The target is gliding motility lipoprotein GldH from Sphingobacteriaceae.

Target sequence: MGKWISVVAGLLFVLGLQACSDTAIVDVNQPVPHRNWSYIKKITVPVTITDAGKRYNIYMNLRHTADYKYSNLFVLIRQRNPDGKLDTVRKEFQLAYPDGEWLGSGSGNLYSYQLPVKTGYKFPEKGKYIFELEQNMRDNPLKEISDVGLRVEPVE

Starting minibinder: DSELARAFYRFLKDNVPGYDPDPNIPVKLQRSSFSPEALAQLEEFRERFRAVGDERLARRLERILAQ

This is the structural model for those sequences.
Amino acid sequence: MGKWISVVAGLLFVLGLQACSDTAIVDVNQPVPHRNWSYIKKITVPVTITDAGKRYNIYMNLRHTADYKYSNLFVLIRQRNPDGKLDTVRKEFQLAYPDGEWLGSGSGNLYSYQLPVKTGYKFPEKGKYIFELEQNMRDNPLKEISDVGLRVEPVE
Amino acid sequence: DSELARAFYRFLKDNVPGYDPDPNIPVKLQRSSFSPEALAQLEEFRERFRAVGDERLARRLERILAQ
Repeated sequence: MGKWISVVAGLLFVLGLQACSDTAIVDVNQPVPHRNWSYIKKITVPVTITDAGKRYNIYMNLRHTADYKYSNLFVLIRQRNPDGKLDTVRKEFQLAYPDGEWLGSGSGNLYSYQLPVKTGYKFPEKGKYIFELEQNMRDNPLKEISDVGLRVEPVE
Repeated sequence: DSELARAFYRFLKDNVPGYDPDPNIPVKLQRSSFSPEALAQLEEFRERFRAVGDERLARRLERILAQ
């Protein structure tokens, strides 16, 4: 009687762990030392694609302090494919409303964003990709940036 | 209520010195940013935003008015 109850409880525990999974294949936030993001220090995120038949949403993860100077952020986003091909895009993100309130989700002194980079993107092949994120503002270092990263998730 | 938001941003342009809706520097709005006459209009905007369900702008204006 007691052994059967313990086995069933153990099986339910294992099954419960599998029922609440995030679909993202990457979701990282890398701390920026001293909250000073130099354009010399690129944020690098490896991404392994095992199913190139799927479409993906790609987001830049960002956290900044309430003291971030600008209402926007320019970023160079580089994708290095498994075959060595390099694709570069320059994106501008708005971080504040026209009234000056931050668009990001506030927690403590930080504002957090998932900034869309590509939507419904189909990777050209499976394999290892390298994404590089470089701030492209006039200031260097760019102050008050707490974390920079990437989220990649399948659409379906 | 996008019309109401546009009217509000026009009001800011007319009543807050140095406000420009296109700057890359976030504007800092405080009670002291407004003349007494403009504060009365700000209260009307707060009521209008609450009435249309724009809780973000209603709460923001409430915080400014309470300073």

All structures and binding changes here are computed predictions, not experimental observations.

The first mutant combines R56P and R60H in the binder's third helix. Arg56 packs against target Tyr97 and forms salt bridges with Asp99 and Glu101, while binder Arg60 also pairs with Asp99. With these swaps in place, predicted binding falls sharply, so the starting design remains the current lead. No reliable pose emerges; lost charge pairing and a proline-distorted helix are plausible causes.

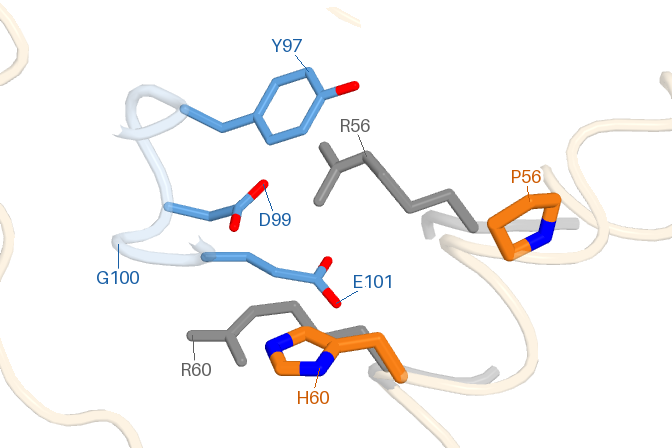
R56P and R60H overlaid on the lead's pose, with old side chains gray, new ones orange, and target Tyr97, Asp99, Gly100 and Glu101 blue. Only one of the repeated predictions is pictured each time, with dashes for its possible hydrogen bonds; the text goes by what most predictions agree on, which may be fewer bonds.

Next come R56N and R63H, replacing arginines that both pair with target Glu101. As long as these are included, the binder is expected to underperform the current lead badly. Shorter, largely neutral side chains probably cannot replace those salt bridges.

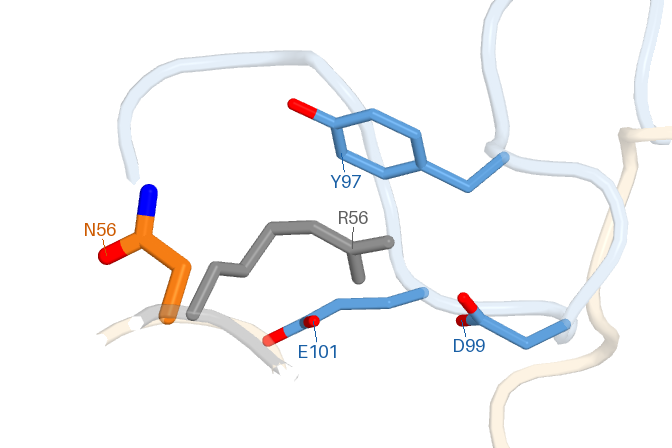
R56N overlaid near target Tyr97, Asp99 and Glu101.

N24R, I25K and R60Y reach into the binder's loop as well as its helix. Asn24 hydrogen-bonds through its backbone to target Ser71, and Ile25 rests against target Lys69 and Tyr70. Modelled binding is worse than the current lead's. Placing lysine beside target Lys69 might contribute, but the swaps cannot be separated.

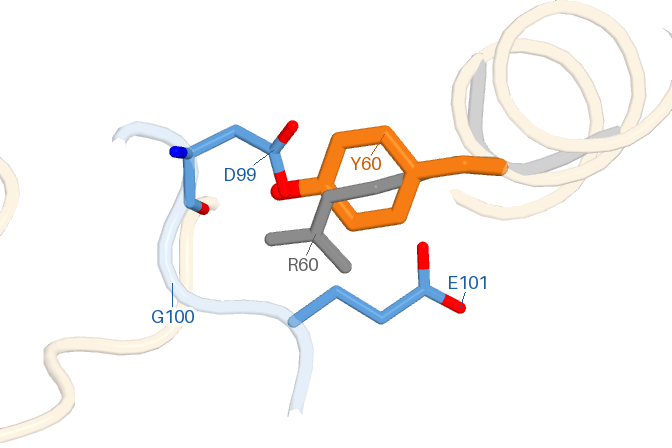
R60Y overlaid near target Asp99, Gly100 and Glu101.

N24K with R60F again changes the residues facing target Ser71 and Asp99. The predicted interface is much less stable. Phenylalanine cannot hydrogen-bond to Asp99, a possible reason, although the lysine may also matter.

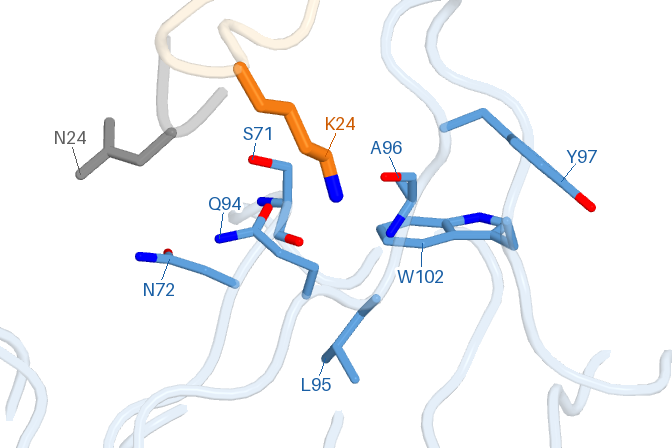
N24K overlaid near target Ser71, Asn72 and Trp102.

I25M and R56F alter the contacts with target Lys69 and Tyr70 and with the acidic pair, Asp99 and Glu101. This complex is predicted to form far less readily. An aromatic ring might still meet target Tyr97, but offers the acids no countercharge.

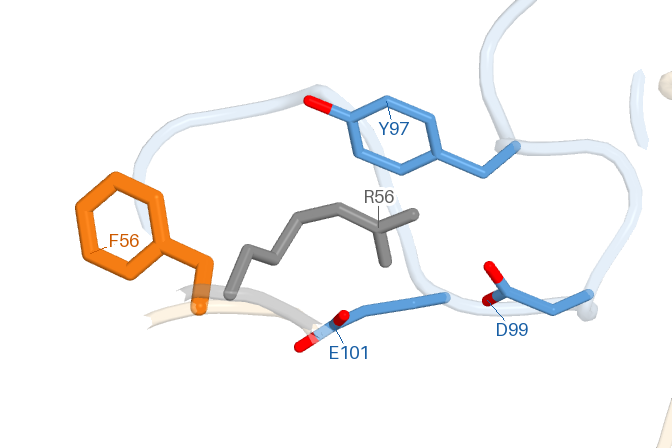
R56F overlaid near target Tyr97, Asp99 and Glu101.

Y9H and L12Y, in the first helix, arrive with R56I. Binder Tyr9 lies against target Pro98 and hydrogen-bonds to Asp99, which binder Leu12 only grazes. The modelled complex is likely far looser than with the current lead. Lost salt bridges and disturbed helix packing could both contribute.

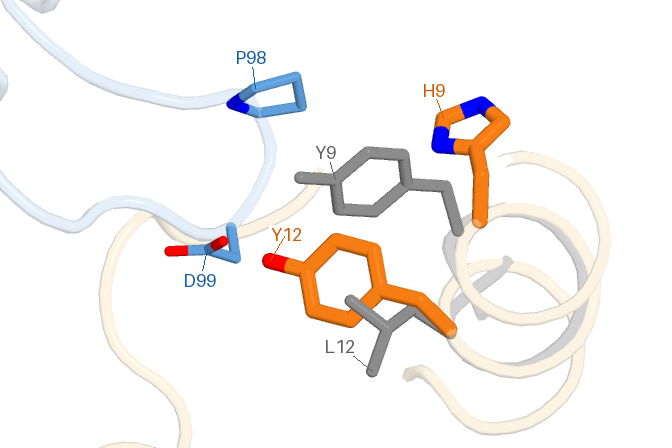
Y9H and L12Y overlaid near target Pro98 and Asp99.

Another mutant carries Y19F, K28Y and R56A. Binder Tyr19 hydrogen-bonds to the backbone of target Pro98, whereas Lys28 has no lasting partner. With these swaps, computed binding drops steeply. Removing both the tyrosine hydroxyl and the arginine's charge probably leaves this target loop poorly held.

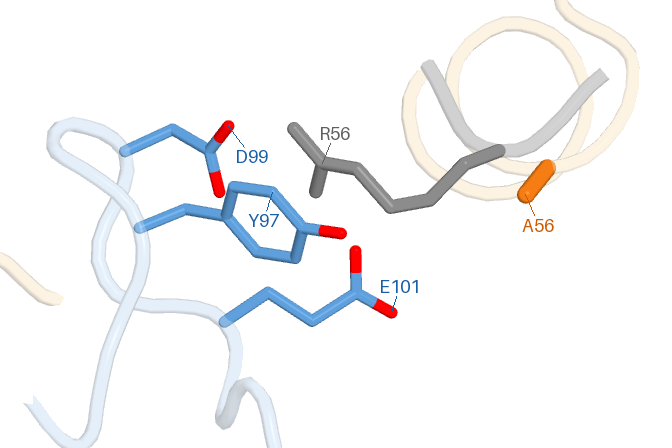
R56A overlaid near target Tyr97, Asp99 and Glu101.

L12K alone changes the leucine at the fringe of target Asp99. This binder is expected to trail the current lead by a wide margin. So slight a contact doesn't explain that; Leu12 may instead support the binder's fold, where a charge would be costly.

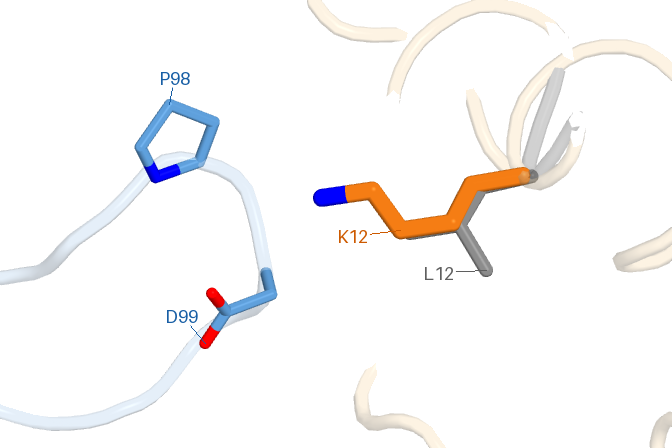
L12K overlaid near target Pro98 and Asp99.

F8Y adds a hydroxyl to binder Phe8, another first-helix residue that just brushes target Asp99. Predicted binding is worse than the current lead's. Without a dependable pose the cause is uncertain, but the ring's surroundings may be too tight or nonpolar for a hydroxyl.

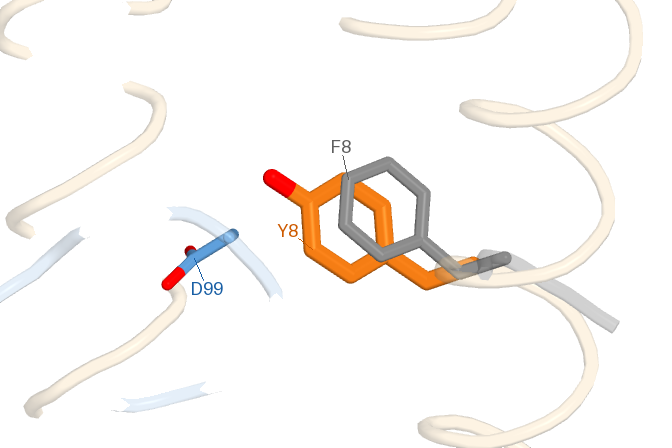
F8Y beside target Asp99.

Y9A, K28L and R56K change the tyrosine on target Pro98, the unpartnered loop lysine and the arginine bridging the acids. The computed interface is much less stable. Lysine keeps the charge at position 56, so arginine's reach and forked tip may matter, though losing the tyrosine ring could be equally responsible.

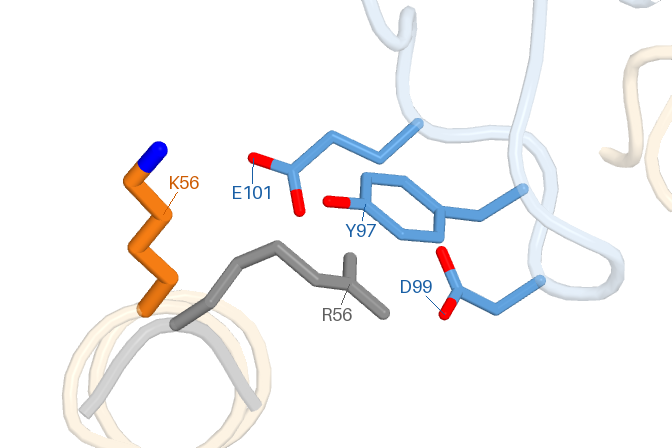
R56K overlaid near target Tyr97, Asp99 and Glu101.

L29E and R63Q replace a loop leucine touching target Asp99 and an arginine paired with target Glu101. The complex is expected to form much less readily. Adding an acid while removing a positive charge probably creates repulsion at this acidic patch.

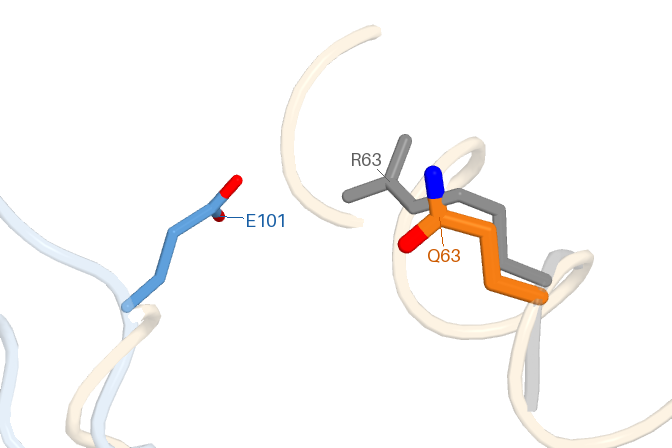
R63Q overlaid near target Glu101.

L12S puts a small polar residue where leucine skims target Asp99. The predicted complex is far looser than with the current lead. Together with L12K, this suggests that the binder needs hydrophobic bulk here for its own packing.

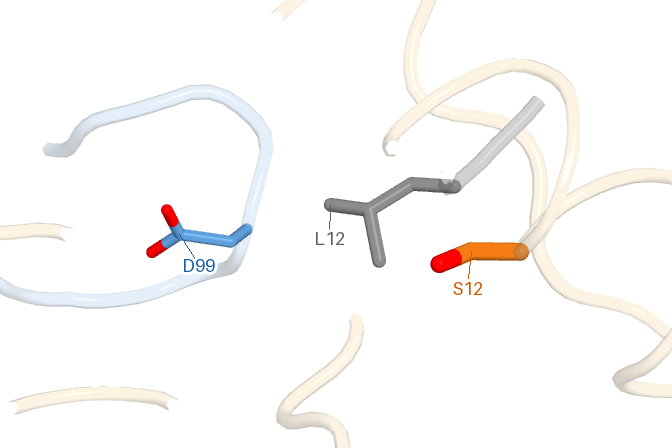
L12S beside target Asp99.

Now take R10A, P26V and R60H. Binder Arg10 has no persistent target contact, Pro26 sits against target Tyr70, Ser71 and Trp102, and Arg60 pairs with target Asp99. With these in place, predicted binding rises, and this mutant becomes the current lead.

Val26 keeps the proline's neighbors, reaches target Gly100 and makes a backbone hydrogen bond with target Lys69. Unlike proline, valine has a backbone NH to donate, which may explain the gain, though no swap is isolated. His60 hydrogen-bonds to Asp99, suggesting that R56P was the larger problem in the first mutant. Elsewhere, binder Lys28 gains a salt bridge to target Asp67, and binder Val27 loses touch with Asp99.

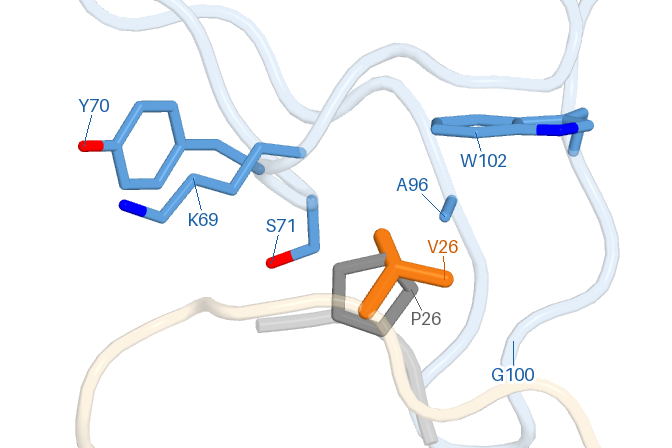
P26V among target Lys69, Tyr70, Ser71, Gly100 and Trp102.

On that background, I25F and R56M change the isoleucine against target Lys69 and Tyr70 and the arginine spanning the acids. With both included, the binder is predicted to fall far short of the current lead. Methionine is long but uncharged, again pointing to the salt bridges, although the bulkier phenylalanine could also interfere.

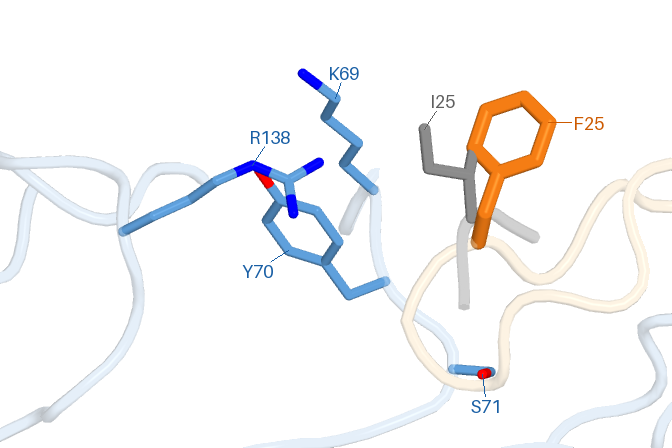
I25F overlaid near target Lys69, Tyr70, Ser71 and Arg138.

N24Q accompanies R56H. Binder Asn24 now touches target Asn72 as well as bonding to Ser71. Modelled binding is far worse than the current lead's. Histidine is probably too short and too weakly charged to do Arg56's job.

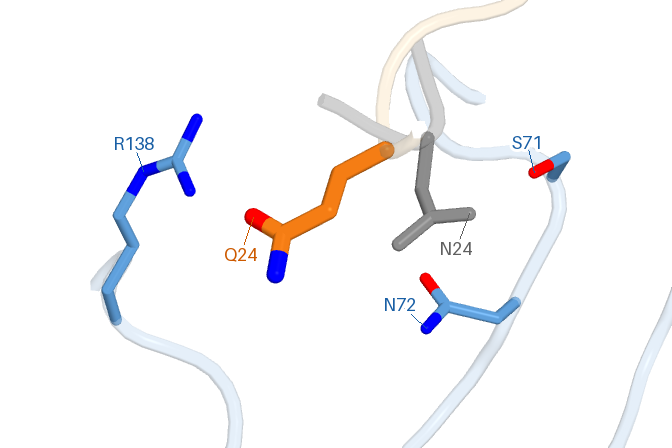
N24Q overlaid near target Ser71, Asn72 and Arg138.

A5L enlarges a first-helix alanine that makes no sustained contact with the target. The predicted interface is more stable, and the swap joins the current lead. Leu5 also stays off the target, but binder Leu57 now packs against target Asp99, while binder Tyr9 loses its hydrogen bond to that residue. The effect looks indirect, perhaps through adjusted packing between the binder's helices.

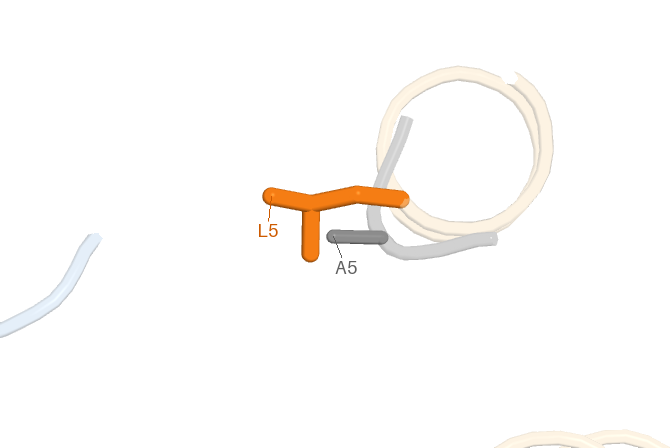
A5L, with no target residue close enough to draw.

K28S and R56N follow. In the current lead, Lys28 hydrogen-bonds to the backbone of target Ala66, and Arg56 still holds the acidic pair. The complex is predicted to form far less readily. Both side chains become shorter and neutral, plausibly weakening separate parts of the interface.

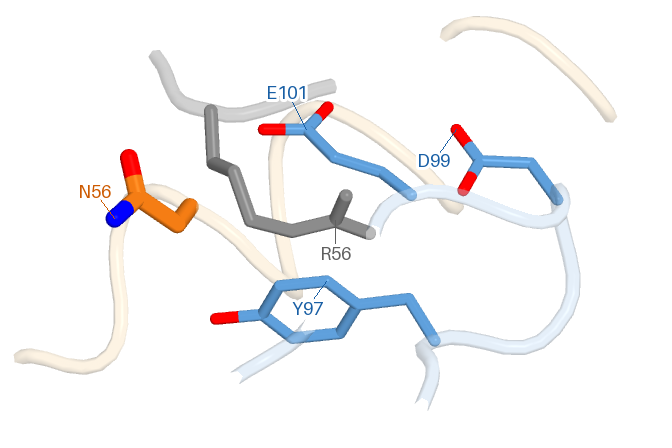
R56N beside target Tyr97, Asp99 and Glu101.

D1E and P23D change the binder's N-terminus and a loop proline, neither in steady contact with the target in the current lead. The modelled complex is likely much tighter, and both swaps are kept. Neither new residue gains a stable partner, and binder Val26 loses contact with target Gly100, so the contacts don't explain the improvement. Altered loop flexibility or longer-range electrostatics are possibilities.

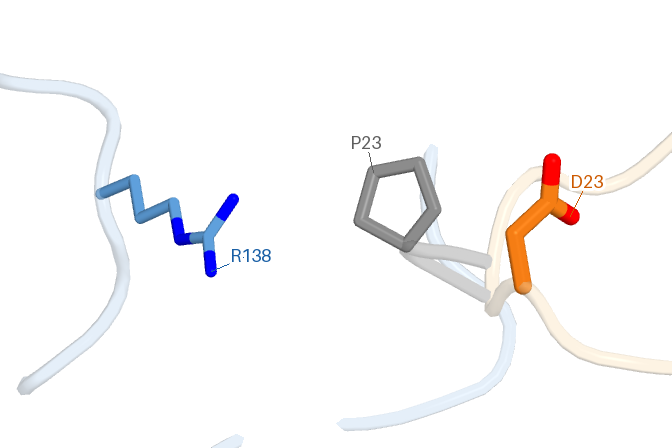
P23D with target Arg138.

The best design overall carries D1E, A5L, R10A, P23D, P26V and R60H, and is predicted to bind far better than the start, with a confidently modelled interface.

Final sequence: ESELLRAFYAFLKDNVPGYDPDDNIVVKLQRSSFSPEALAQLEEFRERFRAVGDERLARHLERILAQ

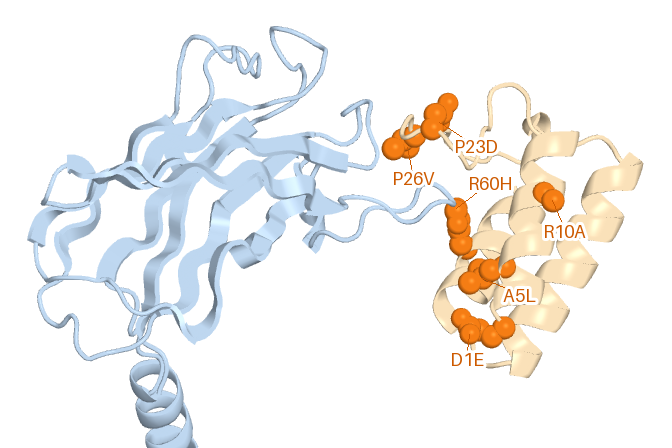
The final complex, with the target pale blue, the binder pale orange and side chains that differ from the start as orange spheres.

For this target, the predictions favor positive charge and hydrogen-bond donors facing Asp99 and Glu101. On the binder, that means Arg56, Arg63 and a donor such as histidine at position 60. Every mutant lacking Arg56 fares much worse, although each carries other swaps too. Binder Leu29 and Leu57 supply packing around Asp99, while Tyr9 and Tyr19 hold target Pro98 through packing and a hydrogen bond, respectively.

Along target Lys69 to Asn72, the models favor a binder loop with backbone hydrogen bonds from Asn24 and Val26 and aliphatic packing from Ile25 and Val26, the latter also reaching target Trp102. Behind the interface, they prefer hydrophobic Leu5, Phe8 and Leu12 in the binder, plus Glu1 and Asp23 taken together. They argue against replacing Arg56, making positions 8 or 12 more polar, and combinations that put phenylalanine or tyrosine at 60 or an acid at 29.